Designing a minibinder for archaeal ribosomal protein eS17

The target, small ribosomal subunit protein eS17: MGRIKTALIKRVTNELVEKHKDSFTKDYEENKAIVENFADIPSKKLKNIIAGYVTRLVKNTKEI

The starting 92-residue minibinder: SEEDYYLELVKDYAGEAAGYMIILDPDDSEAQRLEASRDIRALNLKALRLSRSKSKRVRRLAKSELRELRVYYEEYKSLIKIDFTSIFDQVQ

The predicted pose of the binder on its target:
């Protein structure tokens, strides 16, 4: 159960980041609002998880 | 309401923590994983504090979220650089 959800979360988040590369920031609260703008995600819990994933992904990608 | 505000905080802390755990990658640098581990621990501690709220609804939600966060923690524990199992042991 968790593995299946995890793979879906990774795919959705990577697609969002690919489509909107310059929209996301290193700030969770900003990214939470941005995710709501770009995706119709039916679960608040899932939106929060995706926003967290995106935030860390941006932190890891934009650091050299 | 004040209760609604804390219910949303529980959801925010849990979601952010879960996302930070799911992204963990063995190819990340040790420094990146350590930074993530510290942030994940801090978020779980904040959720733990809310599991002790005077509000029954806030307590129940925080405990439910921490039980799920434990599932993620155990799944990704090999990539997490800090042992914070004790946070989950404190959930009743």
């Amino acid at each position: 159960m968790g593995r299946i959800k995890t793979a879906l979360i990774k795919r959705v988040t990577n697609e969002l980041v690919e489509k909107h590369k310059d929209s996301f920031t290193k700030d969770y609260e900003e990214n939470k609002a941005i995710v709501e703008n770009f995706a119709d995600i039916p679960s608040k819990k899932l939106k929060n998880i995706i926003a967290g994933y995106v935030t860390r992904l941006v932190k890891n990608t934009k650091e050299i | 309401s004040e209760e609604d505000y804390y219910l949303e905080l529980v959801k925010d802390y849990a979601g952010e923590a879960a996302g930070y755990m799911i992204i963990l990658d063995p190819d990340d640098s040790e420094a990146q994983r350590l930074e993530a581990s510290r942030d994940i621990r801090a978020l779980n501690l904040k959720a733990l504090r809310l599991s002790r709220s005077k509000s029954k609804r806030v307590r129940r939600l925080a405990k439910s979220e921490l039980r799920e966060l434990r599932v993620y923690y155990e799944e990704y524990k090999s990539l997490i650089k800090i042992d914070f199992t004790s946070i989950f042991d404190q959930v009743q």

The site is mostly helical and rich in positive charge. Binder helix 1 and the following loop lie against target Tyr28, Ile49 and Tyr53, while acidic binder residues pair with target Lys32, Lys44, Lys45 and Arg56. All structures and binding effects here are computed and would need checking by experiment. Each variant is compared with the baseline, the best design so far.

1. Q: What does Tyr72→Val in helix 3 do? A: It is predicted to weaken binding. The tyrosine only grazes target Ile49, and the variant cannot be placed reliably, so the contacts leave the loss unexplained.

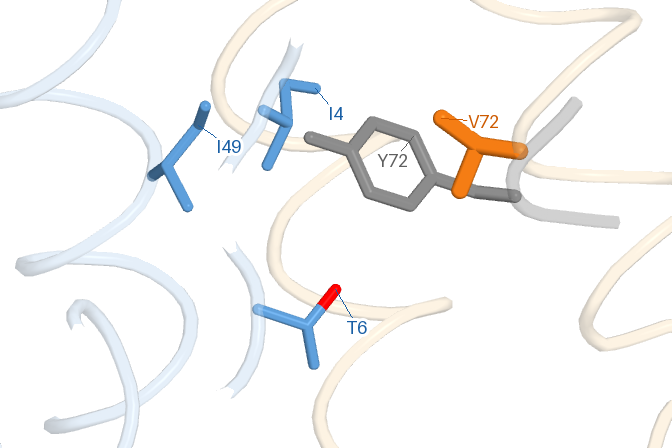
Tyr72→Val near target Ile4, Thr6 and Ile49, with the old side chain gray, the new one orange and target residues blue. Only one of the repeated predictions is pictured each time, with dashes for its possible hydrogen bonds; a bond that most other predictions lack is treated as absent in the text.

2. Q: What about Glu16→Tyr in helix 1 with Ile23→Leu in the loop? A: Predicted binding is much weaker. In the baseline, Glu16 rests against target Tyr28, and Ile23 against target Tyr53, Arg56 and Leu57. The variant has no dependable pose, and this pairing cannot separate the two effects.

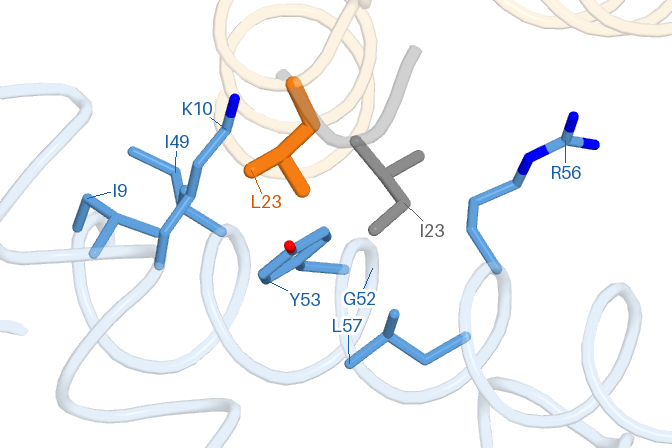
Ile23→Leu near target Tyr53, Arg56 and Leu57.

3. Q: How does Ile23→Met fare? A: It is predicted to strengthen binding greatly and becomes the baseline. Methionine keeps the contacts with target Tyr53, Arg56 and Leu57, while binder Gln32 now meets target Asn60 and hydrogen-bonds to its backbone. A flexible, unbranched side chain may settle into this patch more easily than isoleucine.

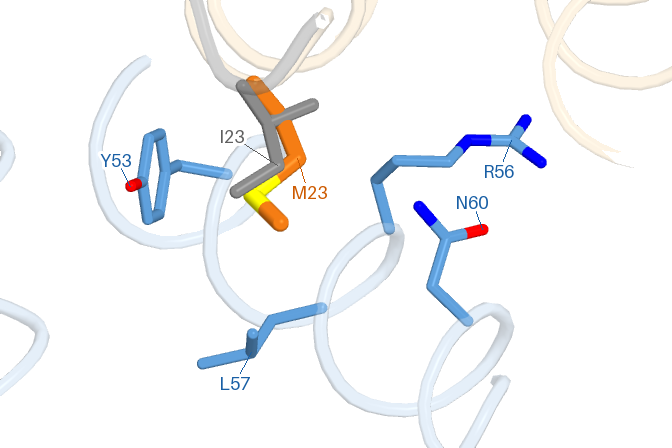
Ile23→Met near target Tyr53, Arg56, Leu57 and Asn60.

4. Q: What follows from Ala36→Arg in helix 2? A: Modelled binding weakens sharply. Alanine sits against target Arg56, whereas arginine finds no lasting partner, plausibly because of its bulk and like charge. The binder shifts, and its Glu8 loses a salt bridge to target Lys44.

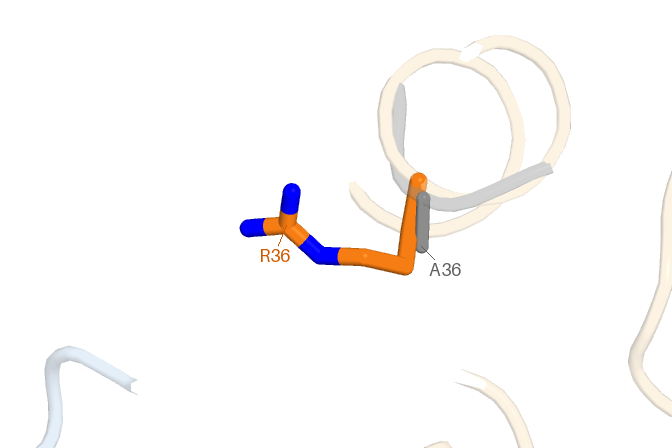
Ala36→Arg, with the old binder laid onto the new pose.

5. Q: And Asp39→Trp, a turn further along? A: This is predicted to weaken binding greatly. Aspartate forms salt bridges with target Arg56 and Lys59, while tryptophan makes no stable contact and the binder shifts. Losing the charge pairing is a likely cause, though added bulk may contribute.

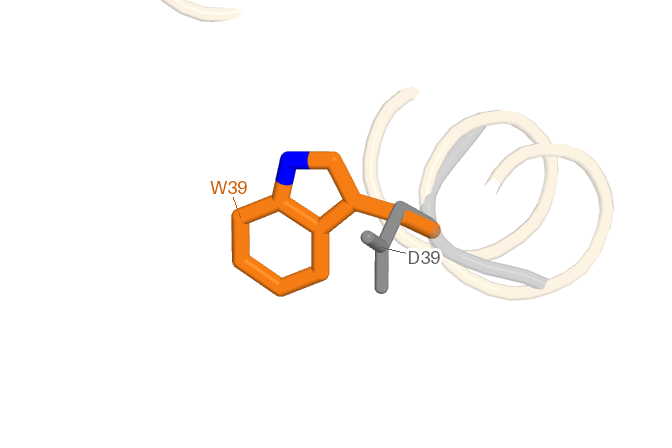
Asp39→Trp, with the old binder laid onto the new pose.

6. Q: What do Met23→Ser and Gln32→Glu do together? A: Predicted binding is far weaker. Serine hydrogen-bonds to target Arg56 but gives up target Leu57. Glutamate, in helix 2, still touches target Asn60 but loses the backbone hydrogen bond, perhaps because it lacks glutamine's amide donor. Binder Asp28 gains a salt bridge to target Arg56 while binder Asp39 loses its bridges. Either substitution could be responsible.

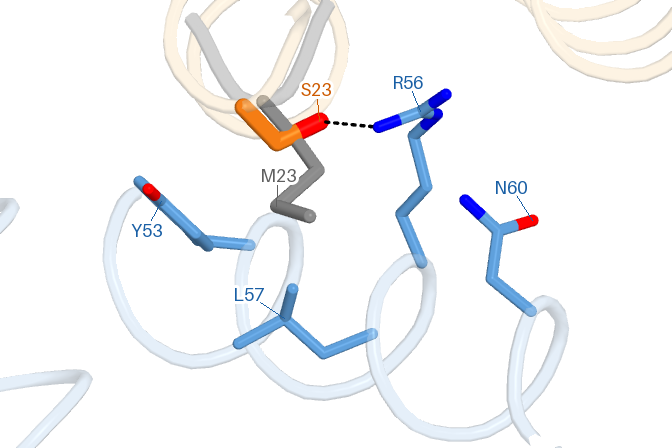
Met23→Ser near target Tyr53, Arg56, Leu57 and Asn60.

7. Q: How about Gly19→Ser with Glu75→Leu? A: The pair is predicted to weaken binding severely, and no trustworthy pose emerges. Gly19 in helix 1 brushes target Ile49, Gly52 and Tyr53, while Glu75 in helix 3 has no regular partner. Serine may crowd a close approach between helices, but its effect is not isolated.

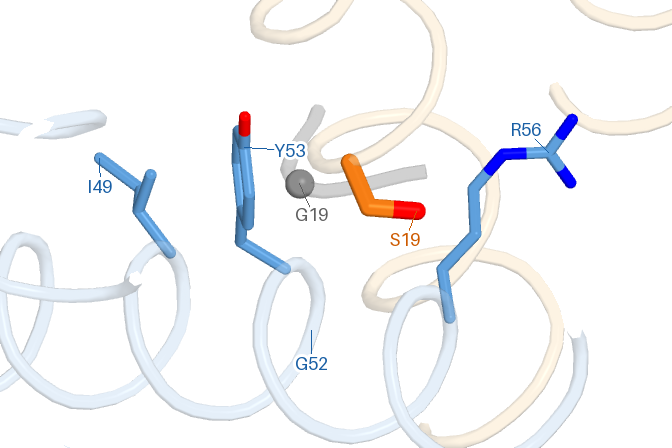
Gly19→Ser near target Ile49, Gly52, Tyr53 and Arg56.

8. Q: What happens with Asp12→Tyr and Glu16→Met in helix 1? A: Computed binding weakens greatly, and the binder's placement is uncertain. Both original residues touch target Tyr28. Asp12 also hydrogen-bonds to target Tyr28 and Asn48 and pairs with target Lys32, a polar network that larger, uncharged residues probably suit poorly.

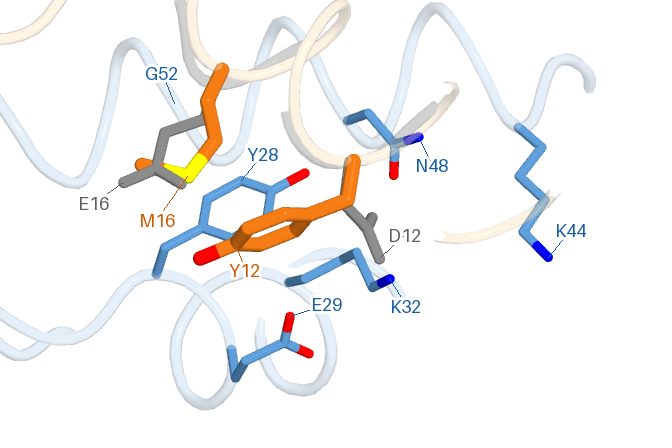
Asp12→Tyr and Glu16→Met near target Tyr28, Glu29, Lys32 and Asn48.

9. Q: What is the effect of Ala36→Lys plus Ser37→Lys? A: Binding is predicted to be much weaker, with no reliable pose. Ser37 has no persistent target contact, but Ala36 lies against target Arg56. As with arginine, a long cationic side chain there may be repelled, although the second lysine could also matter.

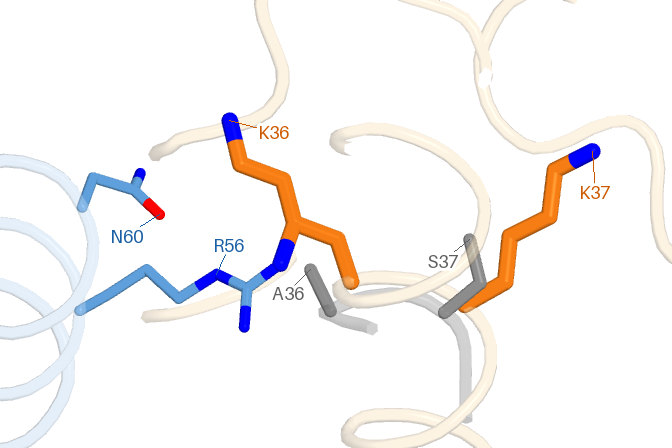
Ala36→Lys and Ser37→Lys near target Arg56 and Asn60.

10. Q: How do Ile22→Glu and Met23→Gln fare? A: They are predicted to weaken binding greatly, leaving the pose unresolved. Ile22, at the end of helix 1, meets target Thr6 and Tyr53, and Met23 covers target Tyr53, Arg56 and Leu57. Making both polar presumably removes the hydrophobic cover around that tyrosine.

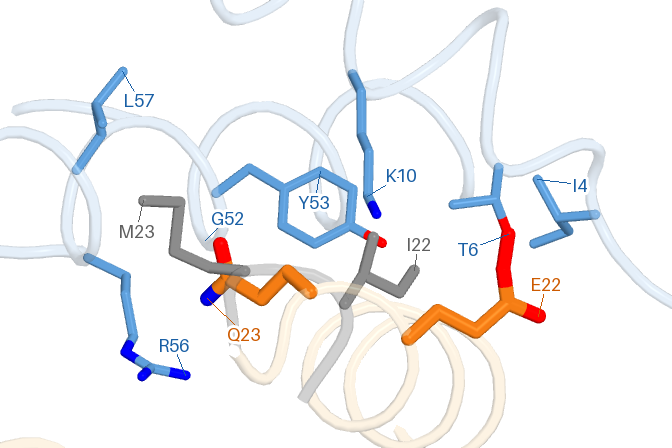
Ile22→Glu and Met23→Gln near target Thr6, Tyr53, Arg56 and Leu57.

11. Q: What does Glu16→Gln do? A: It is predicted to weaken binding. Glutamine still leans on target Tyr28, and binder Glu35 and Tyr72 even gain polar contacts, so the contacts do not explain the result. Negative charge may help at longer range against this basic surface.

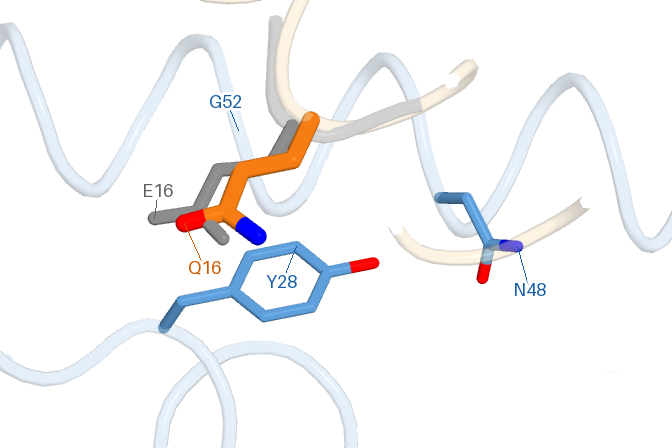
Glu16→Gln near target Tyr28, Asn48 and Gly52.

12. Q: And Glu16→Met by itself? A: Predicted binding weakens greatly. Methionine keeps the contact with target Tyr28, while binder Gln32 no longer nestles against target Asn60. Simply touching the ring seems insufficient, and polarity or charge probably matters too.

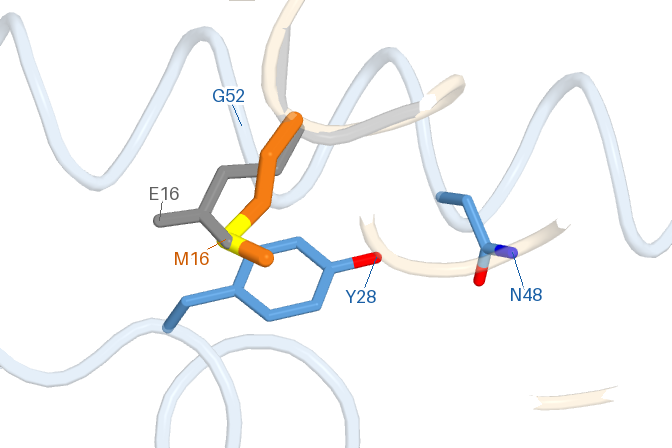
Glu16→Met near target Tyr28, Asn48 and Gly52.

13. Q: What about Glu16→Tyr alone? A: It is predicted to weaken binding sharply. No dependable pose shows what replaces glutamate's contact with target Tyr28. With amide, aliphatic and aromatic replacements all falling short, the position appears to prefer an acid.

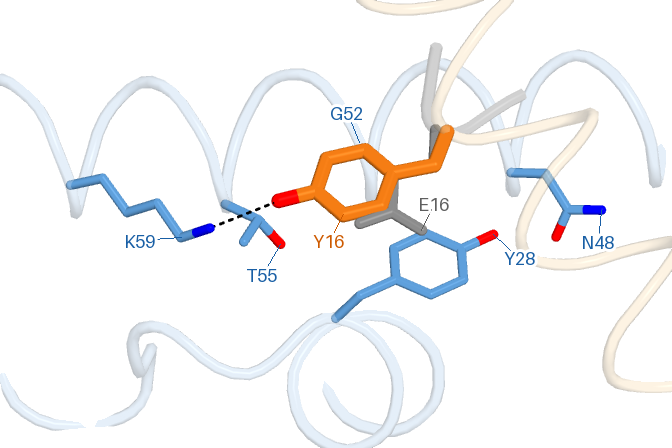
Glu16→Tyr near target Tyr28, Thr55 and Lys59.

14. Q: How does Tyr20→Phe in helix 1 fare? A: Modelled binding is much weaker. Both rings lie against target Gly52, Thr55 and Arg56, though binder Gln32 loses its packing with target Asn60. The hydroxyl seems to matter, but its role is not evident from the contacts.

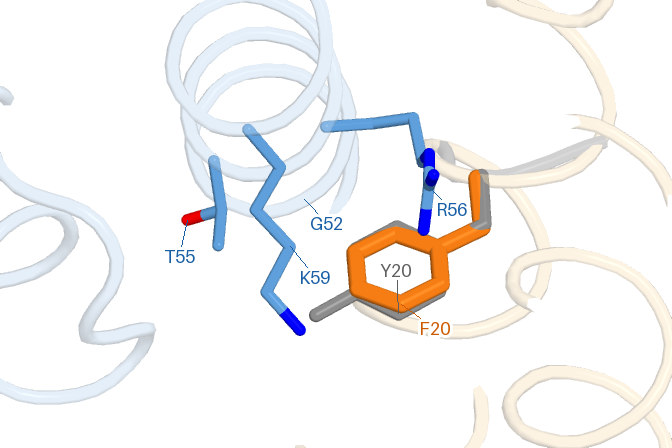
Tyr20→Phe near target Gly52, Thr55, Arg56 and Lys59.

15. Q: What follows from Asp12→Asn? A: It is predicted to weaken binding. Asparagine removes the like-charge encounter with target Glu29 and hydrogen-bonds to target Glu29 and Lys32. However, aspartate's salt bridge to that lysine and its hydrogen bonds to target Tyr28 and Asn48 disappear. They apparently count for more, even though binder Glu8 now pairs with the lysine.

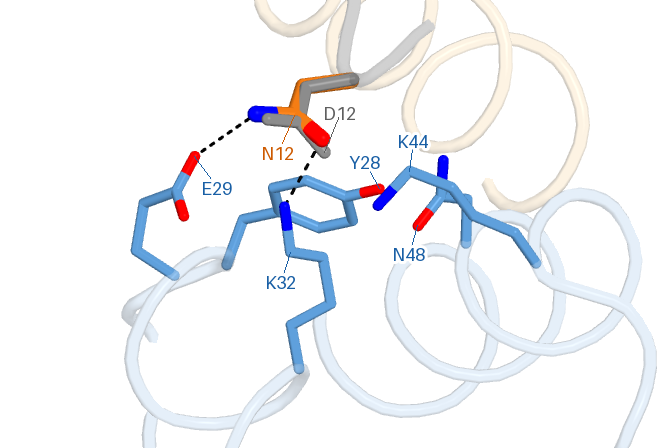
Asp12→Asn near target Tyr28, Glu29, Lys32 and Asn48.

16. Q: What do Gly15→Leu and Met23→Val do together? A: Predicted binding weakens severely, and the binder has no settled placement. Gly15 in helix 1 skims target Asn48 and Ile49, where leucine may not fit. Branched valine may also replace methionine poorly against target Tyr53 and Arg56. The two effects cannot be separated.

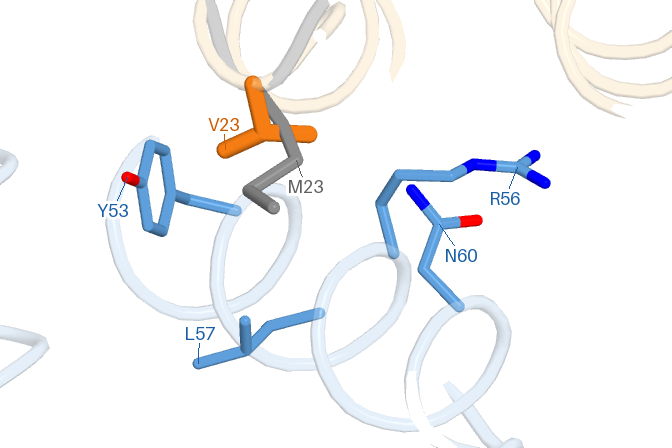
Met23→Val near target Tyr53, Arg56 and Leu57, with the variant laid onto the baseline's pose.

17. Q: How about Lys11→Gly with Tyr72→Val? A: The pair is predicted to strengthen binding, and both join the baseline. Glycine, in helix 1, keeps the backbone hydrogen bond to target Asn48 and removes a positive side chain that lay against target Lys44. Valine rests on target Ile4, which tyrosine only grazed, and binder Glu8 gains a salt bridge to target Lys32. Relief of repulsion is plausible, since Tyr72→Val alone fared worse on an earlier baseline, but Lys11→Gly is not tested separately.

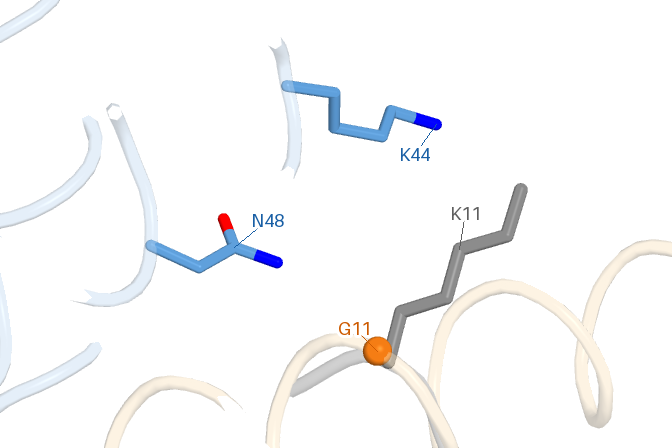
Lys11→Gly near target Lys44 and Asn48.

18. Q: What does Met23→Pro do? A: Predicted binding strengthens, and proline is carried forward. It retains target Tyr53 and Arg56 but leaves target Leu57, so that contact appears dispensable. Binder Ile22 now reaches target Ile9, and binder Gln32 again sits against target Asn60. Proline's restricted backbone may hold the loop in a shape that suits these contacts.

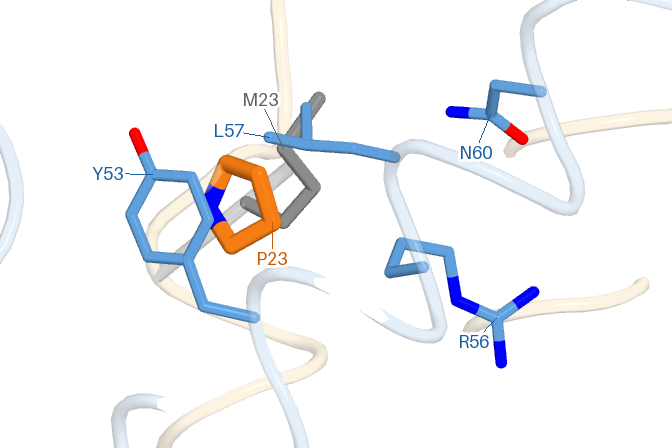
Met23→Pro near target Tyr53, Arg56, Leu57 and Asn60.

19. Q: What happens with Tyr20→Ile and Glu68→Trp? A: They are predicted to weaken binding greatly. Isoleucine loses the ring's contacts with target Gly52 and Thr55 and hardly reaches target Arg56. In helix 3, tryptophan lies against target Lys45 and Ile49 but forfeits glutamate's salt bridge to that lysine, and binder Ala18 loses target Ile49. Either substitution could account for the decline.

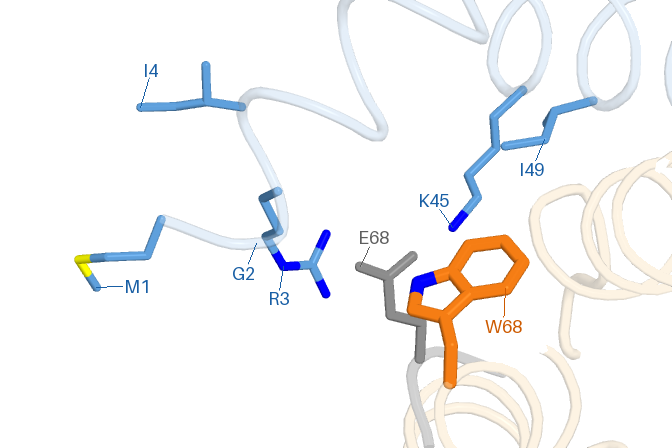
Glu68→Trp near target Gly2, Lys45 and Ile49.

The best design overall is variant 18, which differs from the start by Lys11→Gly, Ile23→Pro and Tyr72→Val. It is predicted to bind much more strongly than the start, and its interface is modelled with confidence.

Its sequence: SEEDYYLELVGDYAGEAAGYMIPLDPDDSEAQRLEASRDIRALNLKALRLSRSKSKRVRRLAKSELRELRVVYEEYKSLIKIDFTSIFDQVQ

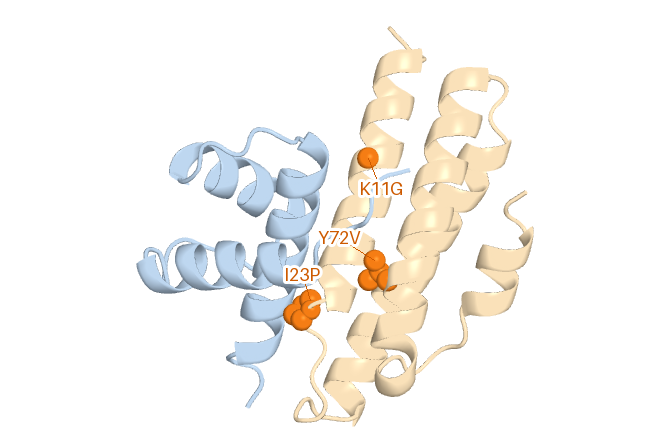
The final complex, with the target pale blue, the binder pale orange and side chains that differ from the start as orange spheres.

Against this target, the predictions favor acidic residues around a close-fitting hydrophobic patch. Binder Asp12 pairs with target Lys32, and binder Asp39 with target Arg56 and Lys59. Binder Glu8 meets target Lys44, binder Glu65 and Glu68 meet target Lys45, and binder Glu16 outperforms every replacement tried. Around target Tyr53 and Arg56, the favored binder has tyrosine at 20, hydrophobic Ile22, small Ala36 and proline at 23, with methionine next best. Gly11 and Val72 are favored as a pair.

The predictions argue against removing the binder's interface acids or placing long cationic side chains beside target Arg56. On evidence from paired substitutions only, they also discourage polar residues at binder positions 22 and 23 and enlarging Gly15 or Gly19.